The target is a bacterial glutaredoxin.

Target sequence: MTLQESDILVYTTKVCPYCHAAKGLLNQKGVKFKEIDVSDPVERLALIEKAKGRKTVPQIFIKSQHIGGYDDLKALDDRGELDPLLL

Starting nanobody sequence: QVQLQESGGGLVQAGGSLRLSCTVSGRTSGVNLMGWFRQAAGKGREFVAAMSWRYGSTYHTDSVKGRFTISKDSAKNTMYLQMNSLKPEDTAVYYCAHIVPDLSIRNPENVDNWGQGTQVTVSS

Computed backbone of the complex, before any changes:
């Protein structure tokens, strides 16, 4: 099964070091992802709905599962649990 | 799929007010983002305002900010657009919309269901 770009969503803003780190980690895994820039306040409404009221970036979703922010993504990777989600 | 029915449009003098309503029915458990778009004659549909249905956060486009207020009544499954200090440039057909949160909110092509539209005409 081929992982498509739309299977991974990363909500970001233009000035966001942890967003850069999250994208860097995903790039190291060789996966494509869709970046949703929520610097525009109206787009932040989409994030609020998807992240069950959370407003912070980054927010990462893999195959509709809410992973959380960079710390959550990193923790999954450190436990060896990220790679199976990307298959 | 949700079903949307607008009401409350009409003719009003500049400086006046109208309140639009949108009744939401059908499979309402999946409702997440609701909004208003408008279409002036000869133009595309443009974003006006949206709200998170569950969490209550709202956004109004700059041209209507301070004059229009999006809100809801959860008991009635109804969204409102209170339109104050109306101007002739607000003249348009106003559409209620259910918006998919995975995509850009401002883009009318990302709306998965539209109401029928209600005409608002603001005379000078």
């Amino acid at each position: 099964m081929t992982l498509q770009e739309s299977d991974i969503l990363v909500y970001t803003t233009k000035v966001c070091p942890y967003c850069h780190a999250a994208k860097g980690l995903l790039n190291q895994k060789g996966v494509k992802f869709k970046e949703i820039d929520v610097s525009d306040p109206v787009e932040r409404l989409a994030l609020i709905e998807k992240a069950k009221g959370r407003k912070t970036v980054p927010q990462i979703f893999i195959k509709s599962q809410h992973i959380g922010g960079y710390d959550d993504l990193k923790a999954l990777d450190d436990r060896g649990e990220l790679d199976p989600l990307l298959l | 799929q949700v079903q949307l029915q607008e009401s409350g449009g009409g003719l009003v003098q500049a400086g006046g007010s109208l309140r639009l309503s949108c009744t939401v029915s059908g499979r309402t458990s999946g409702v997440n983002l609701m909004g208003w778009f408008r279409q002036a004659a000869g133009k595309g549909r443009e974003f006006v305002a949206a709200m998170s249905w569950r969490y209550g956060s709202t956004y109004h486009t700059d041209s209507v900010k301070g004059r229009f207020t999006i809100s809801k009544d959860s008991a009635k499954n109804t969204m409102y657009l209170q339109m104050n200090s109306l101007k002739p440039e607000d003249t348009a057909v106003y559409y209620c919309a259910h918006i998919v949160p995975d995509l850009s909110i401002r883009n009318p092509e990302n709306v998965d269901n539209w109401g029928q539209g209600t005409q608002v005409t603001v005379s000078s």

All structures and effects on binding described here come from computed models of the complex, not from measurements.

## Mutant 1

I105→L: no predicted change in binding. In the binder's CDR3, I105 lies against target V42, E43, L45 and A46. Leucine keeps the V42 contact and the backbone hydrogen bond to E43 but gives up the other packing, which suggests that this packing is dispensable. The starting design remains the template, the best design so far and the base for the next mutant.

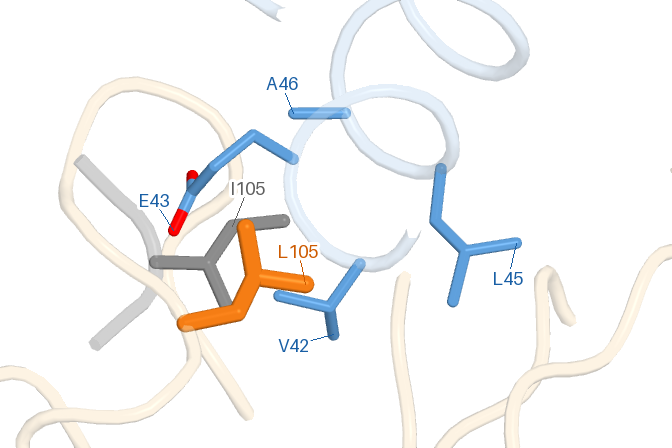
Binder I105→L, with the old side chain in gray, the new one in orange, and target V42, E43, L45 and A46 in blue. The close-ups each come from a single predicted structure, whose polar contacts are dashed; a bond that most other predictions lack is treated as absent in the text.

## Mutant 2

Incorporating Y55→N and Y59→F is predicted to reduce affinity. Both tyrosines belong to the binder's CDR2: Y55 covers target I48, E49, K52 and G53, while Y59 meets target P41, V42 and L45. The mutant cannot be placed reliably on the target. Asparagine offers much less nonpolar surface and phenylalanine lacks the hydroxyl, so either could be responsible. Neither is kept.

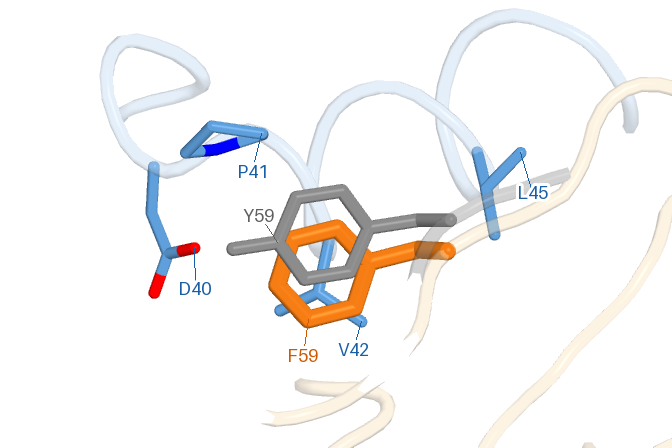
Binder Y59→F beside target D40, P41, V42 and L45.

## Mutant 3

With Y55→R, the modelled binder underperforms the template. The ring that rests on target I48, E49, K52 and G53 gives way to a flexible, positively charged chain. No dependable pose emerges, but arginine plausibly sits poorly between the target's nonpolar I48 and its like-charged K52. The template stands.

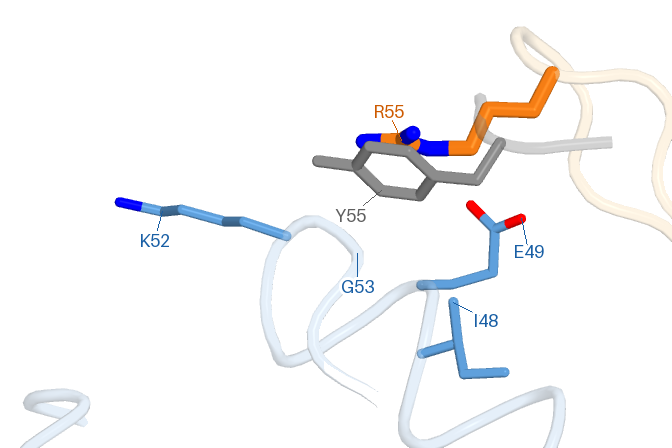
Binder Y55→R with target I48, E49, K52 and G53.

## Mutant 4

Modelling Y55→F suggests essentially unchanged binding to the target. Phenylalanine reaches the same target residues as tyrosine: I48 and E49 in the helix, and K52 and G53 in the loop after it. The hydroxyl therefore seems to add little, with nonpolar packing doing the work. The template keeps Y55.

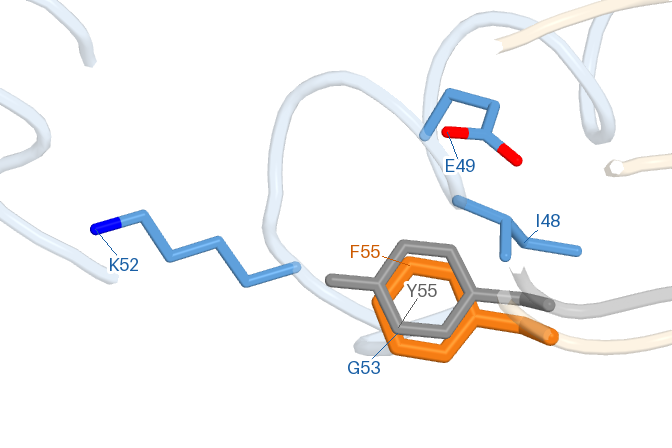
Binder Y55→F next to target I48, E49, K52 and G53.

## Mutant 5

The variant with Y55→F and R106→M is expected to bind the target less well. In the template's CDR3, R106 forms a salt bridge with target D40 and leans on V42. The mutant's own contacts are uncertain, but uncharged methionine cannot make that bridge. Since Y55→F alone is neutral, R106→M is the likelier cause, and the pair is dropped.

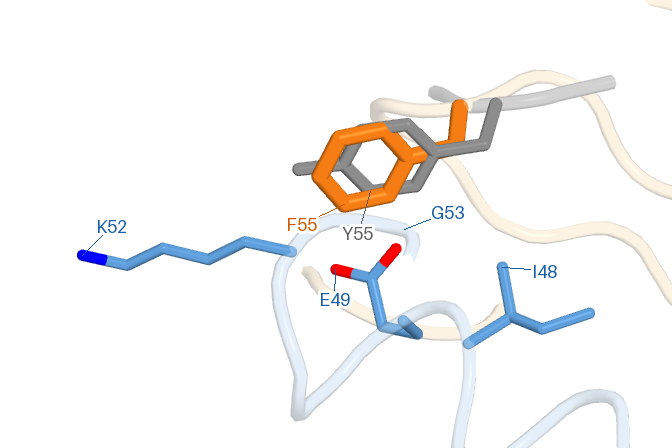
The Y55→F mutation of this pair, with target I48, E49, K52 and G53.

## Mutant 6

Under L33→A, the predicted interface becomes weaker. L33, in the binder's CDR1, rests on the target helix at L45, A46 and E49. The alanine mutant has no trustworthy placement; its methyl group is probably too short to reach this surface and shield target L45 from water. The template is unchanged.

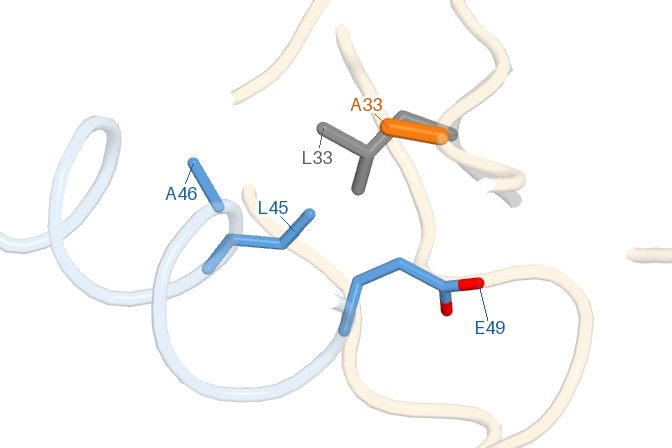
Binder L33→A with target L45, A46 and E49.

## Mutant 7

A50→N with D102→T: a worse binder in the prediction. Binder A50 in CDR2 only grazes target L45, while binder D102 in CDR3 lies against target K50 and forms a salt bridge with it. The new contacts cannot be assigned with confidence. A larger, polar group near L45 could hurt, as could the loss of the negative charge. Both mutations are discarded.

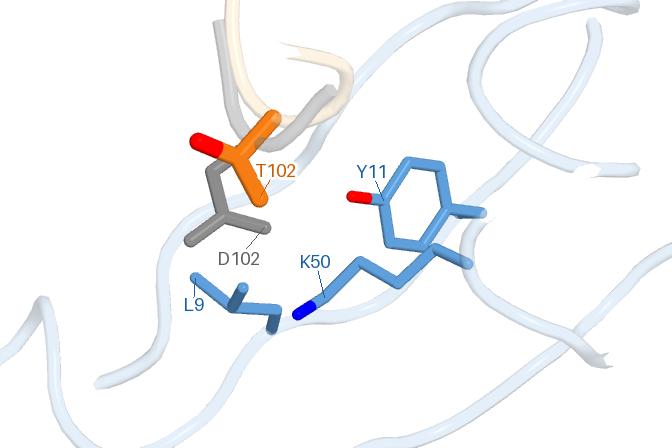
Binder D102→T with target L9, Y11 and K50.

## Mutant 8

Incorporating D102→S and I105→F is expected to lower affinity. Serine cannot keep the salt bridge to target K50, and phenylalanine puts a rigid ring where isoleucine fits against target V42, E43, L45 and A46. Lost charge pairing and crowding are both plausible, but the pose is unreliable and the two effects are not separated. Neither mutation carries forward.

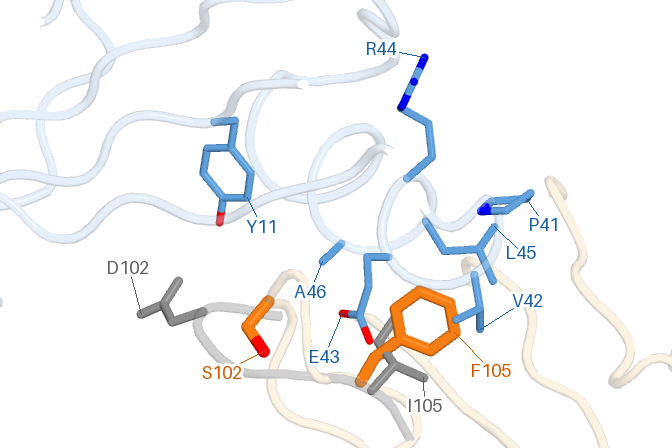
Binder I105→F and D102→S, laid onto the template's pose, with target Y11 and P41 through A46.

## Mutant 9

Assessed in the model, Y59→L underperforms the template. The binder's tyrosine spans target P41, V42 and L45, a nonpolar patch on the helix, whereas the leucine mutant finds no convincing pose. Leucine is hydrophobic too, so the patch may need the reach and flat face of a ring, or perhaps the hydroxyl. Y59 stays.

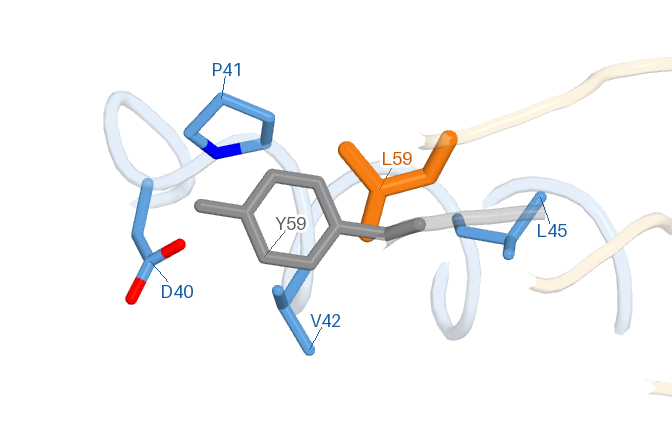
Binder Y59→L beside target D40, P41, V42 and L45.

## Mutant 10

Modelling L33→I suggests better binding to the target. Isoleucine still meets target L45 and E49 but leaves A46. Elsewhere, binder D102 stops packing against target K50, and binder I105 against target L45 and A46. These losses do not explain the gain, though the β-branched side chain may simply seat better on the helix. This mutant becomes the template.

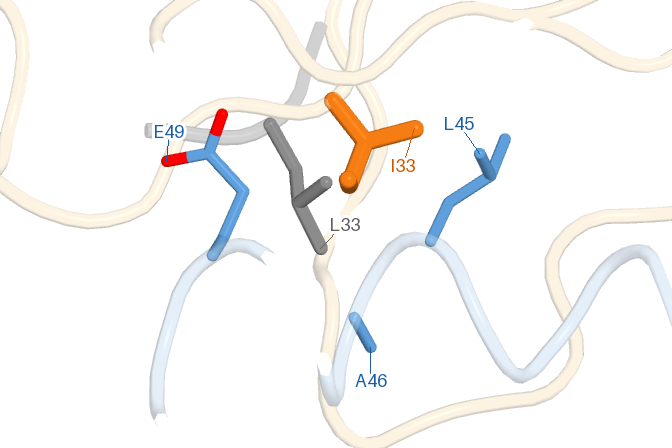
Binder L33→I with target L45, A46 and E49.

## Mutant 11

The S104→G variant is predicted to bind the target better. In the current template, S104 of CDR3 only brushes target E43, while glycine makes a backbone hydrogen bond to it. Glycine can adopt backbone angles that are unfavorable for other residues, which may let the loop settle closer to the helix. G104 joins I33 in the template.

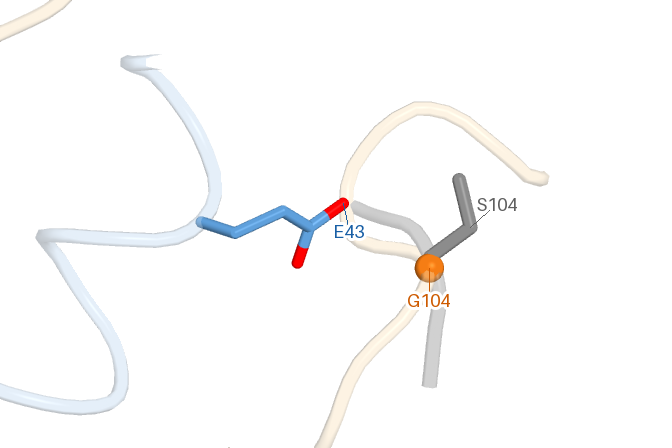
Binder S104→G next to target E43.

## Mutant 12

Under Y55→R, now on the updated template, the computed interface becomes weaker. Arginine keeps the tyrosine's contacts with target I48 and K52 but loses E49 and G53. New packing between binder D102 and target I36 evidently does not compensate. Thinner coverage and a positive charge near target K52 could account for both this result and mutant 3. The mutation is not kept.

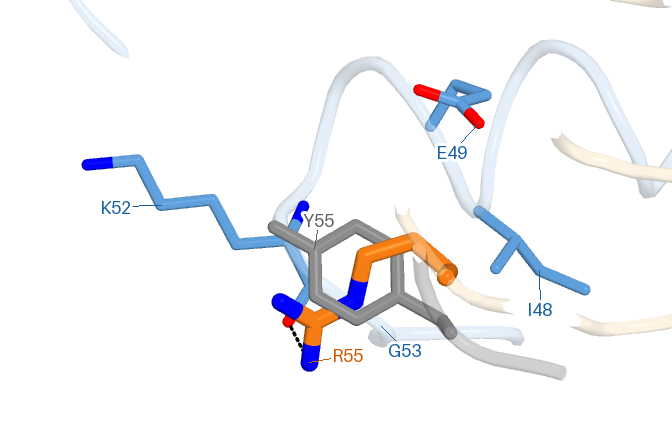
Binder Y55→R among target I48, E49, K52 and G53.

## Mutant 13

G30→V with Y55→I: a better binder, as predicted by the model. Binder position 30, in CDR1, has no stable target contact before or after. I55 keeps the packing against target I48, K52 and G53, and holds E49 through a backbone hydrogen bond in place of packing.

Nearby, binder S57 now touches target I48, and binder S52 loses its hydrogen bond to target E49. Binder D102 gains both packing and a hydrogen bond with target Y11. A more compact hydrophobe at 55 may let the interface resettle, although an indirect effect of V30 cannot be excluded. Both mutations enter the template.

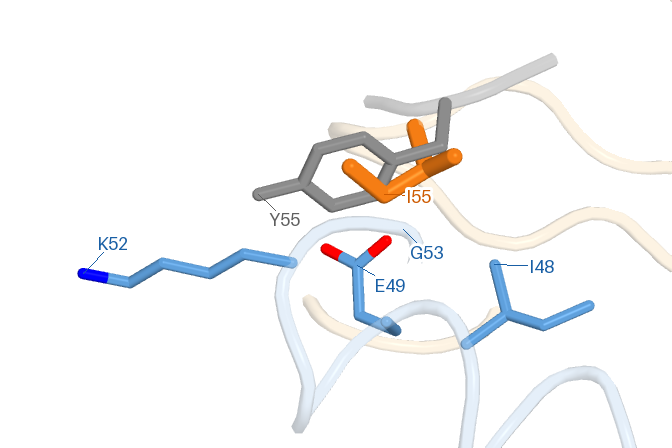
Binder Y55→I with target I48, E49, K52 and G53.

## Mutant 14

Incorporating I33→D and I105→V is predicted to reduce affinity sharply. In the template, I33 touches target L45, and I105 sits on target V42 and E43 with a backbone hydrogen bond to the latter. The mutant yields no credible pose. Aspartate looks the harsher change, bringing a negative charge to the target's nonpolar L45 and near its acidic E49, but the shorter valine may also contribute. The template stands.

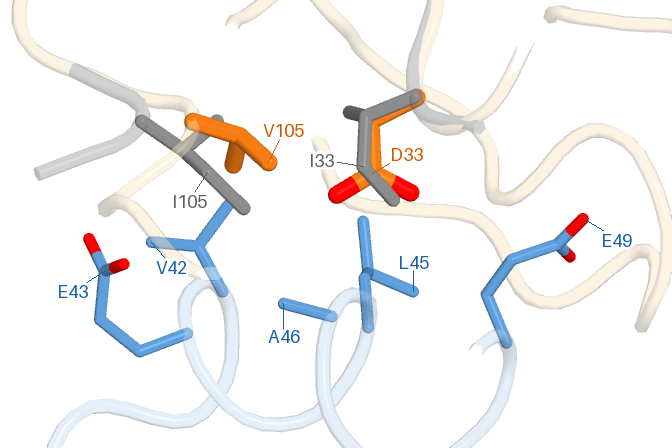
Binder I105→V and I33→D, laid onto the template's pose, with target V42, E43, L45, A46 and E49.

## Mutant 15

With I105→K, the modelled binder falls far short of the template. Lysine makes no lasting target contact, so the packing against target V42 and E43 and the backbone hydrogen bond disappear. The binder shifts: its Y59 leaves target V42, and its D102 leaves target Y11. New contacts of binder I55, P101 and L103 with target E49, A46 and E43, respectively, do not make up the loss. Despite the acidic E43, this part of the target appears to need a nonpolar partner. I105 stays.

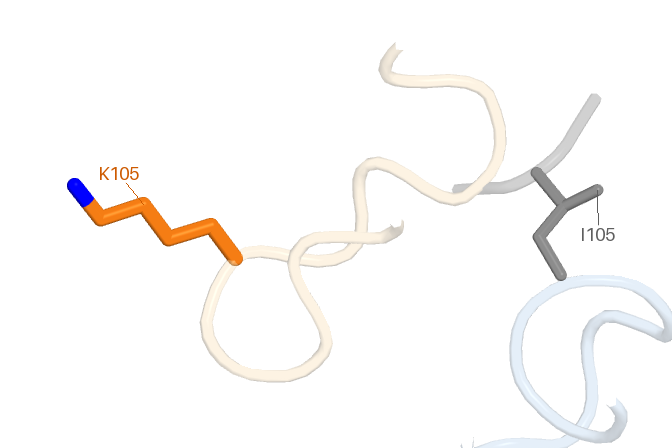
Binder I105→K, with the template laid onto the new pose and no target residue near enough to draw.

## Mutant 16

Modelling I55→V with I105→Y suggests much poorer binding to the target. V55 reproduces the isoleucine's contacts with target I48, E49, K52 and G53. Y105 touches target V42 and A46 but loses both the packing and the backbone hydrogen bond at E43, and binder D102 no longer packs against target Y11 or I36. This points to the bulky tyrosine disturbing CDR3, though neither mutation is tested alone. Both are dropped.

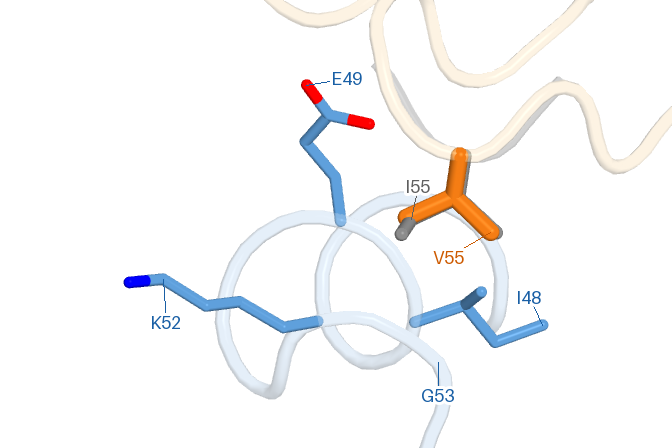
Binder I55→V with target I48, E49, K52 and G53.

## Final design

The best design is mutant 13, which carries G30→V, L33→I, Y55→I and S104→G. It is predicted to bind far better than the starting nanobody, with moderate confidence in the modelled interface.

Final sequence: QVQLQESGGGLVQAGGSLRLSCTVSGRTSVVNIMGWFRQAAGKGREFVAAMSWRIGSTYHTDSVKGRFTISKDSAKNTMYLQMNSLKPEDTAVYYCAHIVPDLGIRNPENVDNWGQGTQVTVSS

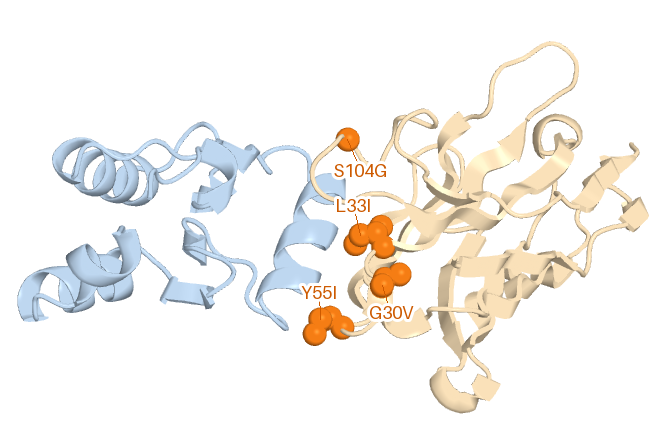
The whole final complex, with the target in pale blue, the binder in pale orange, and side chains that differ from the start as orange spheres.

## What the target wants

The predictions favor nonpolar cover along the target helix from P41 to E49. On the binder, that means isoleucine at 33 against target L45, tyrosine at 59 over target P41, V42 and L45, and isoleucine or leucine at 105 against target V42, which the binder's framework F47 also touches. Binder position 55 suits an uncharged, hydrophobic side chain against target I48, K52 and G53. Tyrosine and phenylalanine perform alike there, and the best design has isoleucine, introduced together with V30.

Polar contacts surround this core. Binder W53, R54 and I55 hold target E49 through backbone hydrogen bonds, and R54 adds a salt bridge. The models also favor keeping binder R106 for target D40 and binder D102 for target Y11, though both are only mutated in pairs. Glycine is preferred to serine at binder 104, even though its bond to target E43 is not seen in the final model.

The binder changes to avoid are alanine at 33, arginine at 55, leucine at 59 and especially lysine at 105. Aspartate at 33 and aromatic rings at 105 also look unfavorable, on the weaker evidence of double mutants.